Q: The target is a cryptochrome/photolyase family protein from an unclassified Exiguobacterium, and the binder is a 77-residue minibinder.

Target sequence: MRSFWIFGNQLSHELELFNHIEEDDVIVMIEATSRSTWRPYHKQKLVLIFSAMRHFAEELREKGYTVDYHEADSFQDAWDDHFKRYEPEATHYTAVTDVAMEKKLRQFGKKYKLVEHSDVPLFYQIRREYSHF

Starting binder sequence: MSEEELELLKKEVKNIIEEFKKIEESGKGNPEFYQYIANDAEILYYFYVKREKNPEIKKELTIMFLKVFALLEKKLQ

Predicted starting complex, target first:
């Protein structure tokens, strides 16, 4: 069986990644709280972001997907727990544009087999739509 | 989305724009910091705005988020 990691800025049922998910595969989503707490209004923004991630996980479960959702201090802790429980043969994810996340994924790739999938980054899609306003 | 979510989202979009302006005035901006702002804005737009079924609300929010993305474009490439 394989794991499919969906990030917080990829909350779309239209991801190409979903075409690869089979019945015994597991979707993993990680709500990591150690990333940043440096601004006063940060708590309200996090409420919106975590609410979106949790709602999307519920939508996936309603569609019949198995979702392993983590509320963790760090991505590493969540991954170690996920791997211990499921022992996936590989972990699939959609390519990210975030340099810090790419670095973190390369570190995970030293311990876990990762498979990257291509998709159009939302930031560039929004820019194309913007040119017509 | 609910009226409560809409008001909170509008407030957070305004907070993002204010945060960007403060960073620009301070000279403390760097690519990683702007990427954090972009990631948050992408999450909020992708889940809340793109899914909004009321076309008037969706248009209003899209215009607000386009301001955010236009500011960030100058800093992220």
């Amino acid at each position: 069986m394989r794991s499919f990691w969906i990030f917080g800025n990829q909350l779309s049922h239209e991801l190409e990644l979903f075409n690869h998910i089979e019945e015994d595969d597991v979707i993993v989503m990680i709500e990591a709280t150690s990333r940043s707490t440096w601004r006063p209004y940060h708590k309200q923004k996090l409420v919106l972001i975590f609410s979106a991630m949790r709602h999307f996980a519920e939508e996936l479960r309603e569609k019949g997907y198995t979702v392993d959702y983590h509320e963790a201090d760090s991505f590493q802790d969540a991954w170690d727990d996920h791997f211990k429980r499921y022992e996936p043969e590989a972990t699939h994810y959609t390519a990210v544009t975030d340099v810090a996340m790419e670095k973190k994924l390369r570190q995970f790739g030293k311990k876990y087999k990762l498979v990257e999938h291509s998709d159009v980054p939302l930031f560039y899609q929004i820019r194309r739509e913007y040119s017509h306003f | 989305m609910s009226e409560e979510e809409l008001e909170l989202l509008k407030k957070e979009v305004k907070n993002i724009i204010e945060e960007f302006k403060k960073i620009e005035e301070s000279g403390k901006g760097n690519p990683e910091f702007y990427q954090y702002i972009a990631n948050d804005a992408e999450i909020l737009y992708y889940f809340y705005v793109k899914r909004e079924k009321n076309p008037e609300i969706k248009k209003e929010l899209t215009i607000m988020f386009l301001k955010v993305f236009a500011l960030l474009e100058k800093k992220l490439q």

Every structure and binding outcome discussed here is computed by a model, not measured in a laboratory. The first mutant combines two changes on the binder's helix 2: I to T at position 43 and K to L at position 50. How does it fare?

A: Predicted affinity is essentially unchanged, so the starting design remains the parent sequence. I43 sits against target residues G8, N9 and I49. T43 keeps G8 and I49 and adds hydrogen bonds to the backbones of G8 and N9. K50 has no steady partner, while L50 rests on E129, a charged residue that offers a greasy side chain little. The new polar contacts may simply offset lost hydrophobic contact.

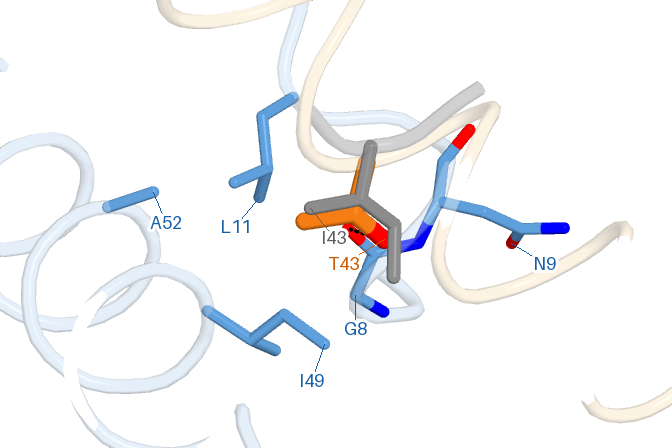
Binder change I43T, with the old side chain gray, the new one orange and target residues G8, N9, L11, I49 and A52 blue. These views use one predicted model apiece and draw its polar contacts as dashes; the text follows the consensus of the predictions, so the two can differ.

Q: The next mutant pairs E to Q at position 12, on helix 1, with I to T at position 43. What happens?

A: It ranks higher than the parent sequence and replaces it. E12 lies against the target's K45. Q12 touches Q44, K45 and L48 and hydrogen-bonds to the backbone of K45. T43 again reaches the backbone of G8, and nearby E19 gains a salt bridge with K45. A neutral amide may suit this mixed polar surface, but the two changes come together, so neither can claim the gain.

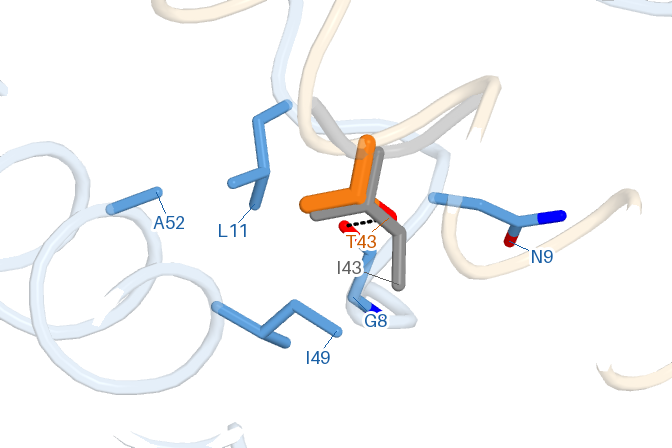
Binder change I43T in the second mutant, beside target residues G8, N9, L11, I49 and A52.

Q: Now Y to I at position 46, in the middle of helix 2. Does the smaller side chain help or hurt?

A: It is predicted to improve binding by a large margin, and I46 is carried forward. Both Y46 and I46 touch the same target residues: L11, S12 and L122. Elsewhere, the binder's E19 gains contact with K45, and Y36 and I37 settle against Y41. Perhaps a compact aliphatic side chain fits better between L11 and L122, letting the rest of the binder sit closer. This change is alone, so the gain belongs to it.

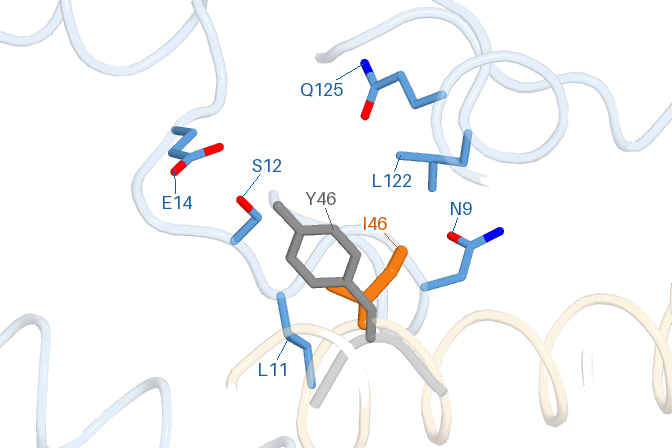
Binder change Y46I, with target residues N9, L11, S12, E14, L122 and Q125.

Q: Two leucines change next: L to R at position 44 on helix 2, and L to Y at position 66 on helix 3. What is the result?

A: This mutant is computed to be far less favorable, and the parent sequence stays. L44 lies on L48 and I49 of the target, and L66 on I126 and Y130. The model finds no placement of the mutant it trusts, so the new contacts cannot be read. A likely factor is the positive charge put against a hydrophobic patch that also has K45 nearby, though the share due to Y66 is unknown.

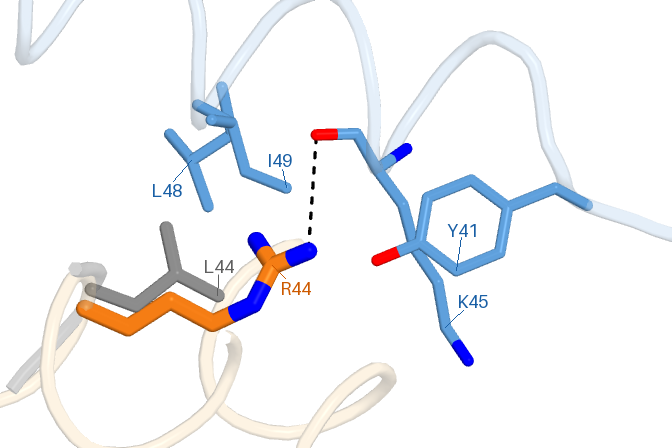
Binder change L44R, near target residues Y41, K45, L48 and I49.

Q: What about E to R at position 18 on helix 1, L to E at position 44 on helix 2, and R to I at position 51 in the following loop?

A: Predicted affinity falls steeply, and the parent sequence is kept. Three existing contacts are at stake: E18's hydrogen bond to H42, L44's packing on L48 and I49, and R51's salt bridge with E59. Again the modelled complex is too uncertain to show what replaces them. A charge at 44 and the loss of one at 51 both look costly, but the mutant cannot separate them.

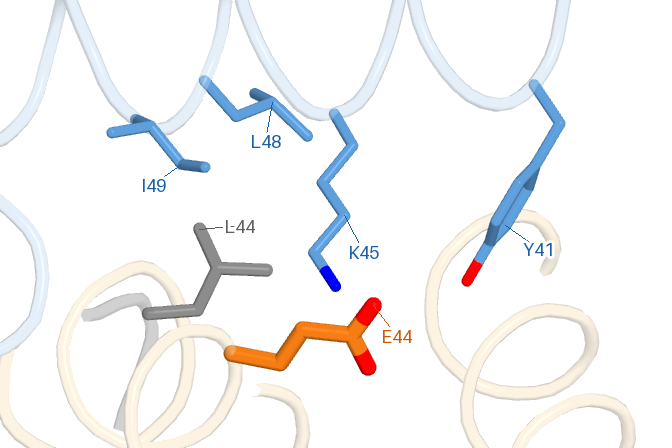
Binder change L44E, near target residues Y41, K45, L48 and I49.

Q: Consider D to Q at position 40 on helix 2 together with T to V at position 62 on helix 3.

A: The mutant is inferior by the score, and the parent sequence stands. D40 forms salt bridges with the target's R35 and K45. Q40 has no charge to offer and makes only faint contact with K45, L46 and I49. V62 touches F133 where T62 touches Y130. Losing the negative charge beside two basic residues is the plainest explanation, although V62 may contribute.

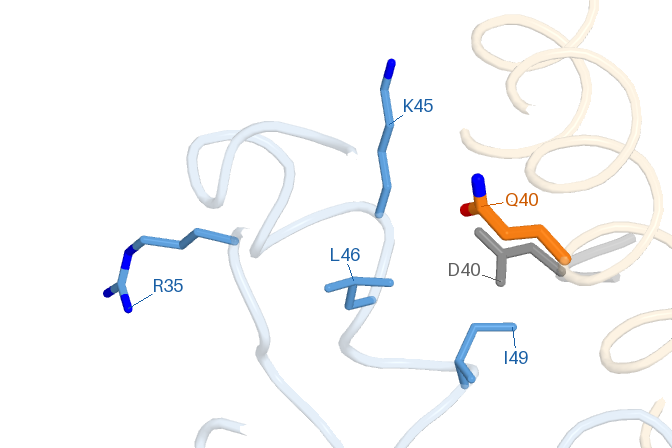
Binder change D40Q, facing target residues R35, K45, L46 and I49.

Q: The next mutant carries I to K at position 37, F to V at position 47, both on helix 2, and I to Y at position 63 on helix 3.

A: It is predicted to impair binding badly, so nothing carries over. K37 loses the contact with Y41, and Y63 loses the one with Y130. V47 still reaches L11 and A52 but no longer H55 or F56. The whole binder shifts on the target, and Q12 gives up its hydrogen bonds to Q44 and the backbone of K45. Three hydrophobic contacts shrink or vanish at once, which probably matters more than any single one.

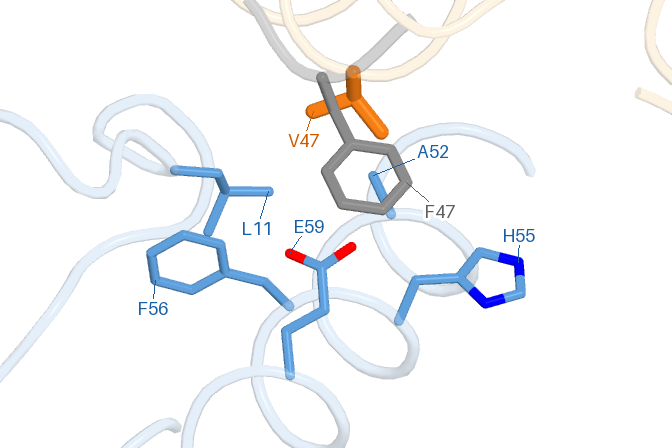
Binder change F47V, among target residues L11, A52, H55, F56 and E59.

Q: Next come Q to E at position 12, N to S at position 39 and T to S at position 62, one on each helix.

A: This one ranks lower, and the parent sequence remains. E12 keeps K45 but loses Q44, L48 and both hydrogen bonds. S39 gives up the hydrogen bond to D98 and only grazes N9, while S62 has just a weak touch on Y130. The shorter side chains at 39 and 62 plausibly reach less, but the loss is shared among three changes.

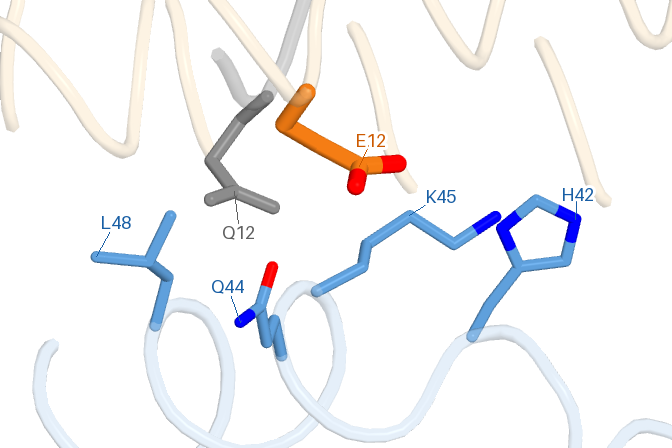
Binder change Q12E, with target residues H42, Q44, K45 and L48.

Q: F to Y at position 47 adds a single hydroxyl. Is that worth anything?

A: The score barely moves, and F47 is retained. Y47 holds every target contact of F47, on L11, A52, H55 and F56, and adds packing and a hydrogen bond at E59. The extra bond brings no computed advantage, perhaps because placing a hydroxyl there has its own cost. The aromatic ring is kept either way.

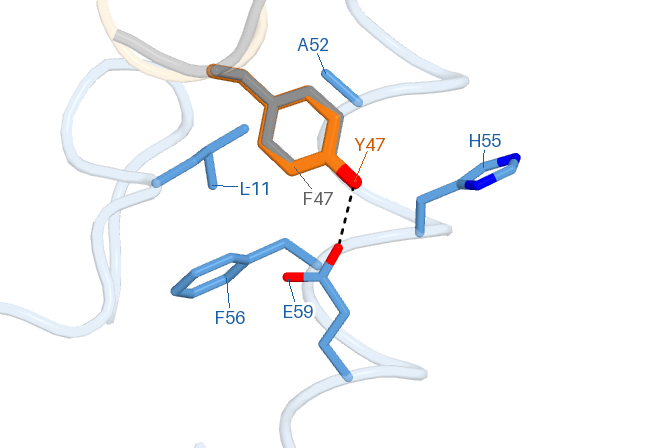
Binder change F47Y, among target residues L11, A52, H55, F56 and E59.

Q: And L to N at position 66 on helix 3, a polar residue in place of a greasy one?

A: Predicted binding holds level, so the parent sequence is not replaced. L66 touches I126 and Y130; N66 keeps only Y130. The binder's I46 picks up I126 but lets go of L11 and S12. One would expect a polar residue to cost something here, and the contacts don't explain why it doesn't.

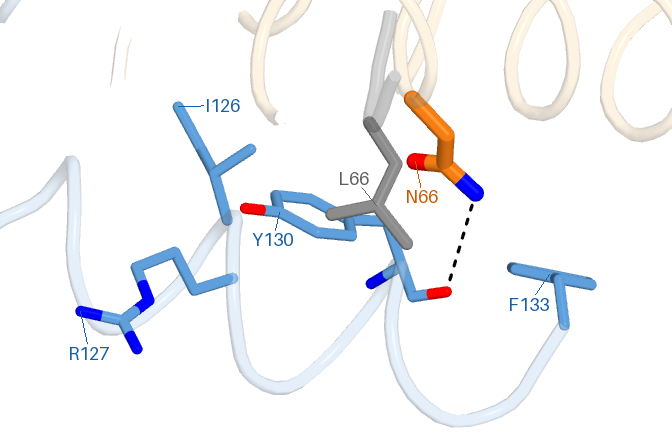
Binder change L66N, near target residues I126, R127, Y130 and F133.

Q: Now a triple: E to I at position 32 and F to L at position 47, both on helix 2, plus R to A at position 51 in the loop.

A: By the score it is far inferior, and the parent sequence stays. E32 rests on A100, F47 on L11, A52, H55 and F56, and R51 pairs with E59. No reliable placement emerges for the mutant, so its contacts are unknown. Removing both the aromatic ring and the positive charge facing E59 are reasonable suspects, but they are not separated.

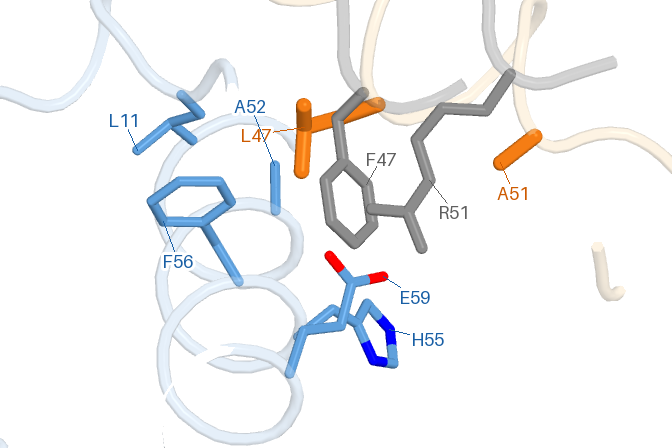
Binder changes F47L and R51A, with target residues L11, A52, H55, F56 and E59.

Q: What does N to L at position 39 do by itself?

A: It is computed to be unfavorable, and N39 is kept. N39 hydrogen-bonds to the target's D98. L39 rests on N9 instead, and E18 and E19 of the binder lose their hydrogen bonds at H42. Leucine cannot hydrogen-bond through its side chain, so it likely wastes the acidic partner.

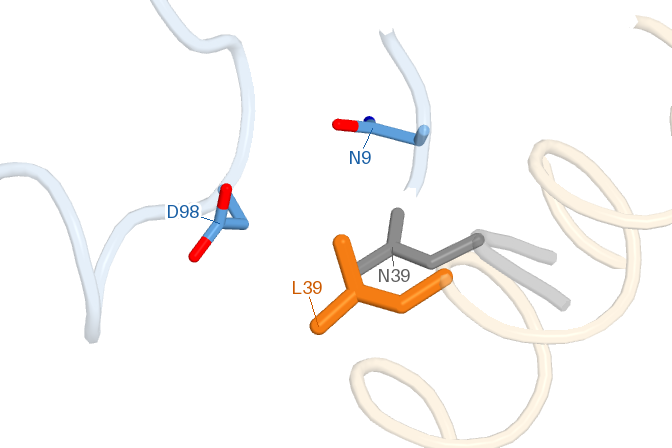
Binder change N39L, between target residues N9 and D98.

Q: T to M at position 62 gives helix 3 a longer, greasier side chain. Does it pay?

A: No: predicted affinity drops, and T62 stays. Locally M62 seems to gain, touching E129, Y130 and F133 where T62 touches only Y130, with a hydrogen bond from its own backbone to Y130. Yet Y36 and I37 lose Y41, and Q12 loses its hydrogen bond to Q44. The larger side chain may disturb the binder's fit elsewhere.

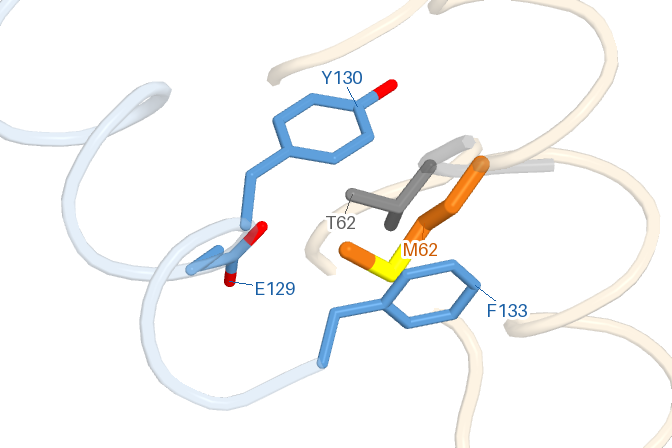
Binder change T62M, near target residues E129, Y130 and F133.

Q: The following mutant combines L to V at position 8 and K to E at position 22, both on helix 1, with A to K at position 38 on helix 2.

A: Predicted affinity rises, and all three changes enter the parent sequence. V8 has a looser hold on Q44 and L48 than L8. K22 lies on P40, whereas E22 forms a salt bridge with R39. K38 only brushes T97. The new pairing of opposite charges at 22 is the likeliest source of the gain, though the mutant does not isolate it.

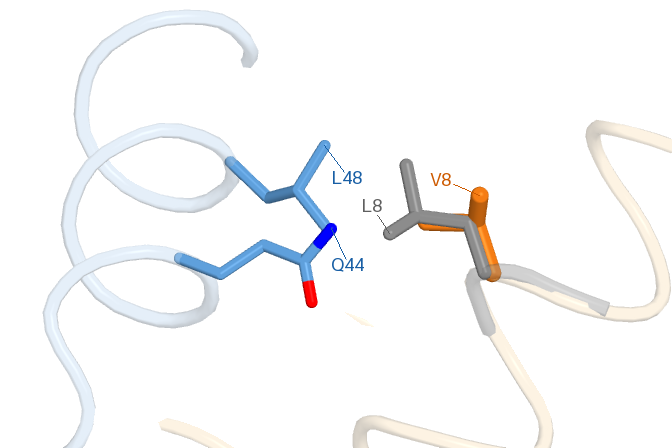
Binder change L8V, beside target residues Q44 and L48.

Q: Two lysines go next: K to S at position 50 on helix 2 and K to E at position 59 on helix 3.

A: The two sequences score about equally, and the parent sequence is unchanged. K50 has a salt bridge with E14 and a hydrogen bond to Q125, while S50 merely grazes L122. K59 rests on F133; E59 of the binder touches Y130 and F133 lightly. The contacts lost at 50 would suggest a penalty, and nothing in the model clearly shows what compensates.

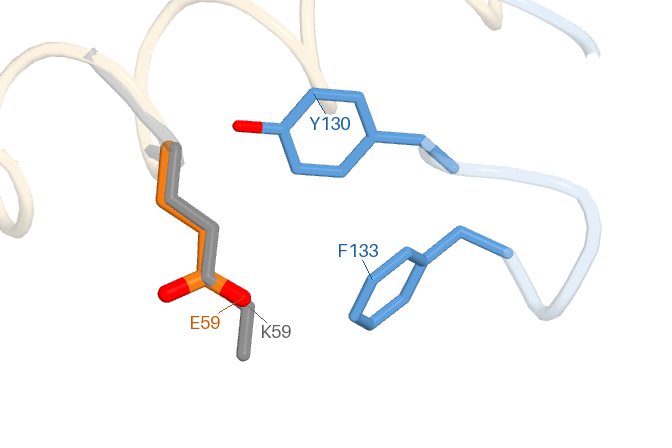
Binder change K59E, near target residues Y130 and F133.

Q: Finally, K to L at position 38?

A: It makes no real difference to the prediction, so K38 remains. K38 brushes T97 and L38 brushes F123, while the binder's L66 loses F123. A side chain with so little contact probably has little influence either way.

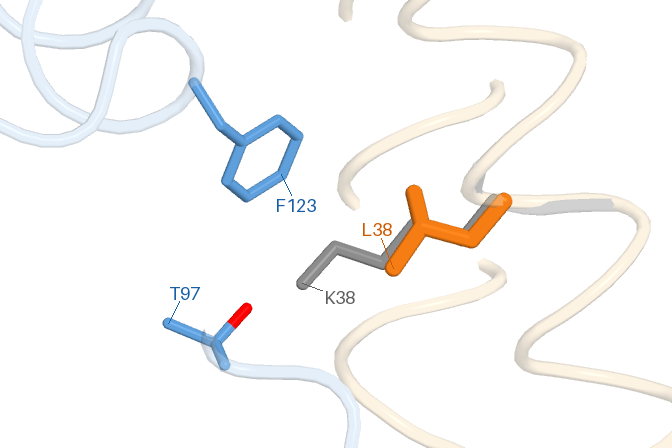
Binder change K38L, with target residues T97 and F123.

Q: Which sequence ranks highest overall, then?

A: The parent sequence carrying L8V, E12Q, K22E, A38K, I43T and Y46I, which is predicted to bind far better than the starting design.

Best-ranked binder sequence: MSEEELEVLKKQVKNIIEEFKEIEESGKGNPEFYQYIKNDAETLYIFYVKREKNPEIKKELTIMFLKVFALLEKKLQ

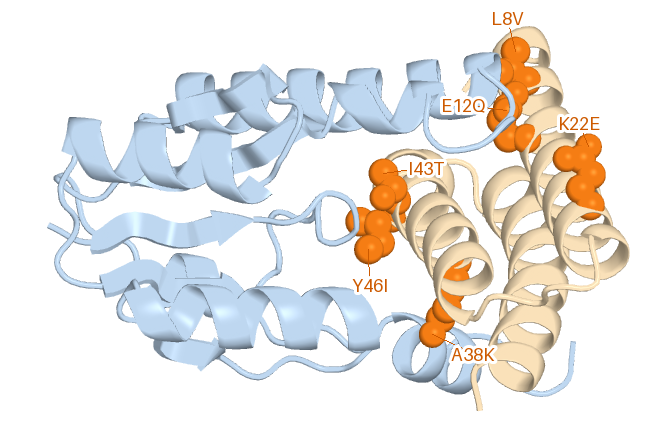
The whole final complex, with the target pale blue, the binder pale orange and the side chains that differ from the start shown as orange spheres.

Q: What do the predictions say this target wants from a binder?

A: They favor a helix 2 with a greasy face. Position 46 wants a compact aliphatic residue against L11 and L122, the clearest single lesson. Position 47 wants an aromatic ring among L11, A52, H55 and F56: F and Y score alike, while V and L appear only in mutants that fail. Position 44 should probably stay leucine on I49, since both mutants with a charge there fall far, though each has other changes.

Around that face, charge and polarity should match the target. N39 suits D98. An acid at 40 suits R35 and K45, and probably one at 22 suits R39; R51 likely serves E59. Q12 and T43 look favorable together, but are not proven separately. On helix 3, T62 is best left alone, as M scores worse by itself and V and S do so in combinations. Positions 38 and 66 tolerate the single swaps tried, K to L and L to N.

What to avoid, then, is charge on the L48 and I49 patch, greasy residues facing D98, and the assumption that more contacts mean a better score: M62 gains neighbors and still ranks lower.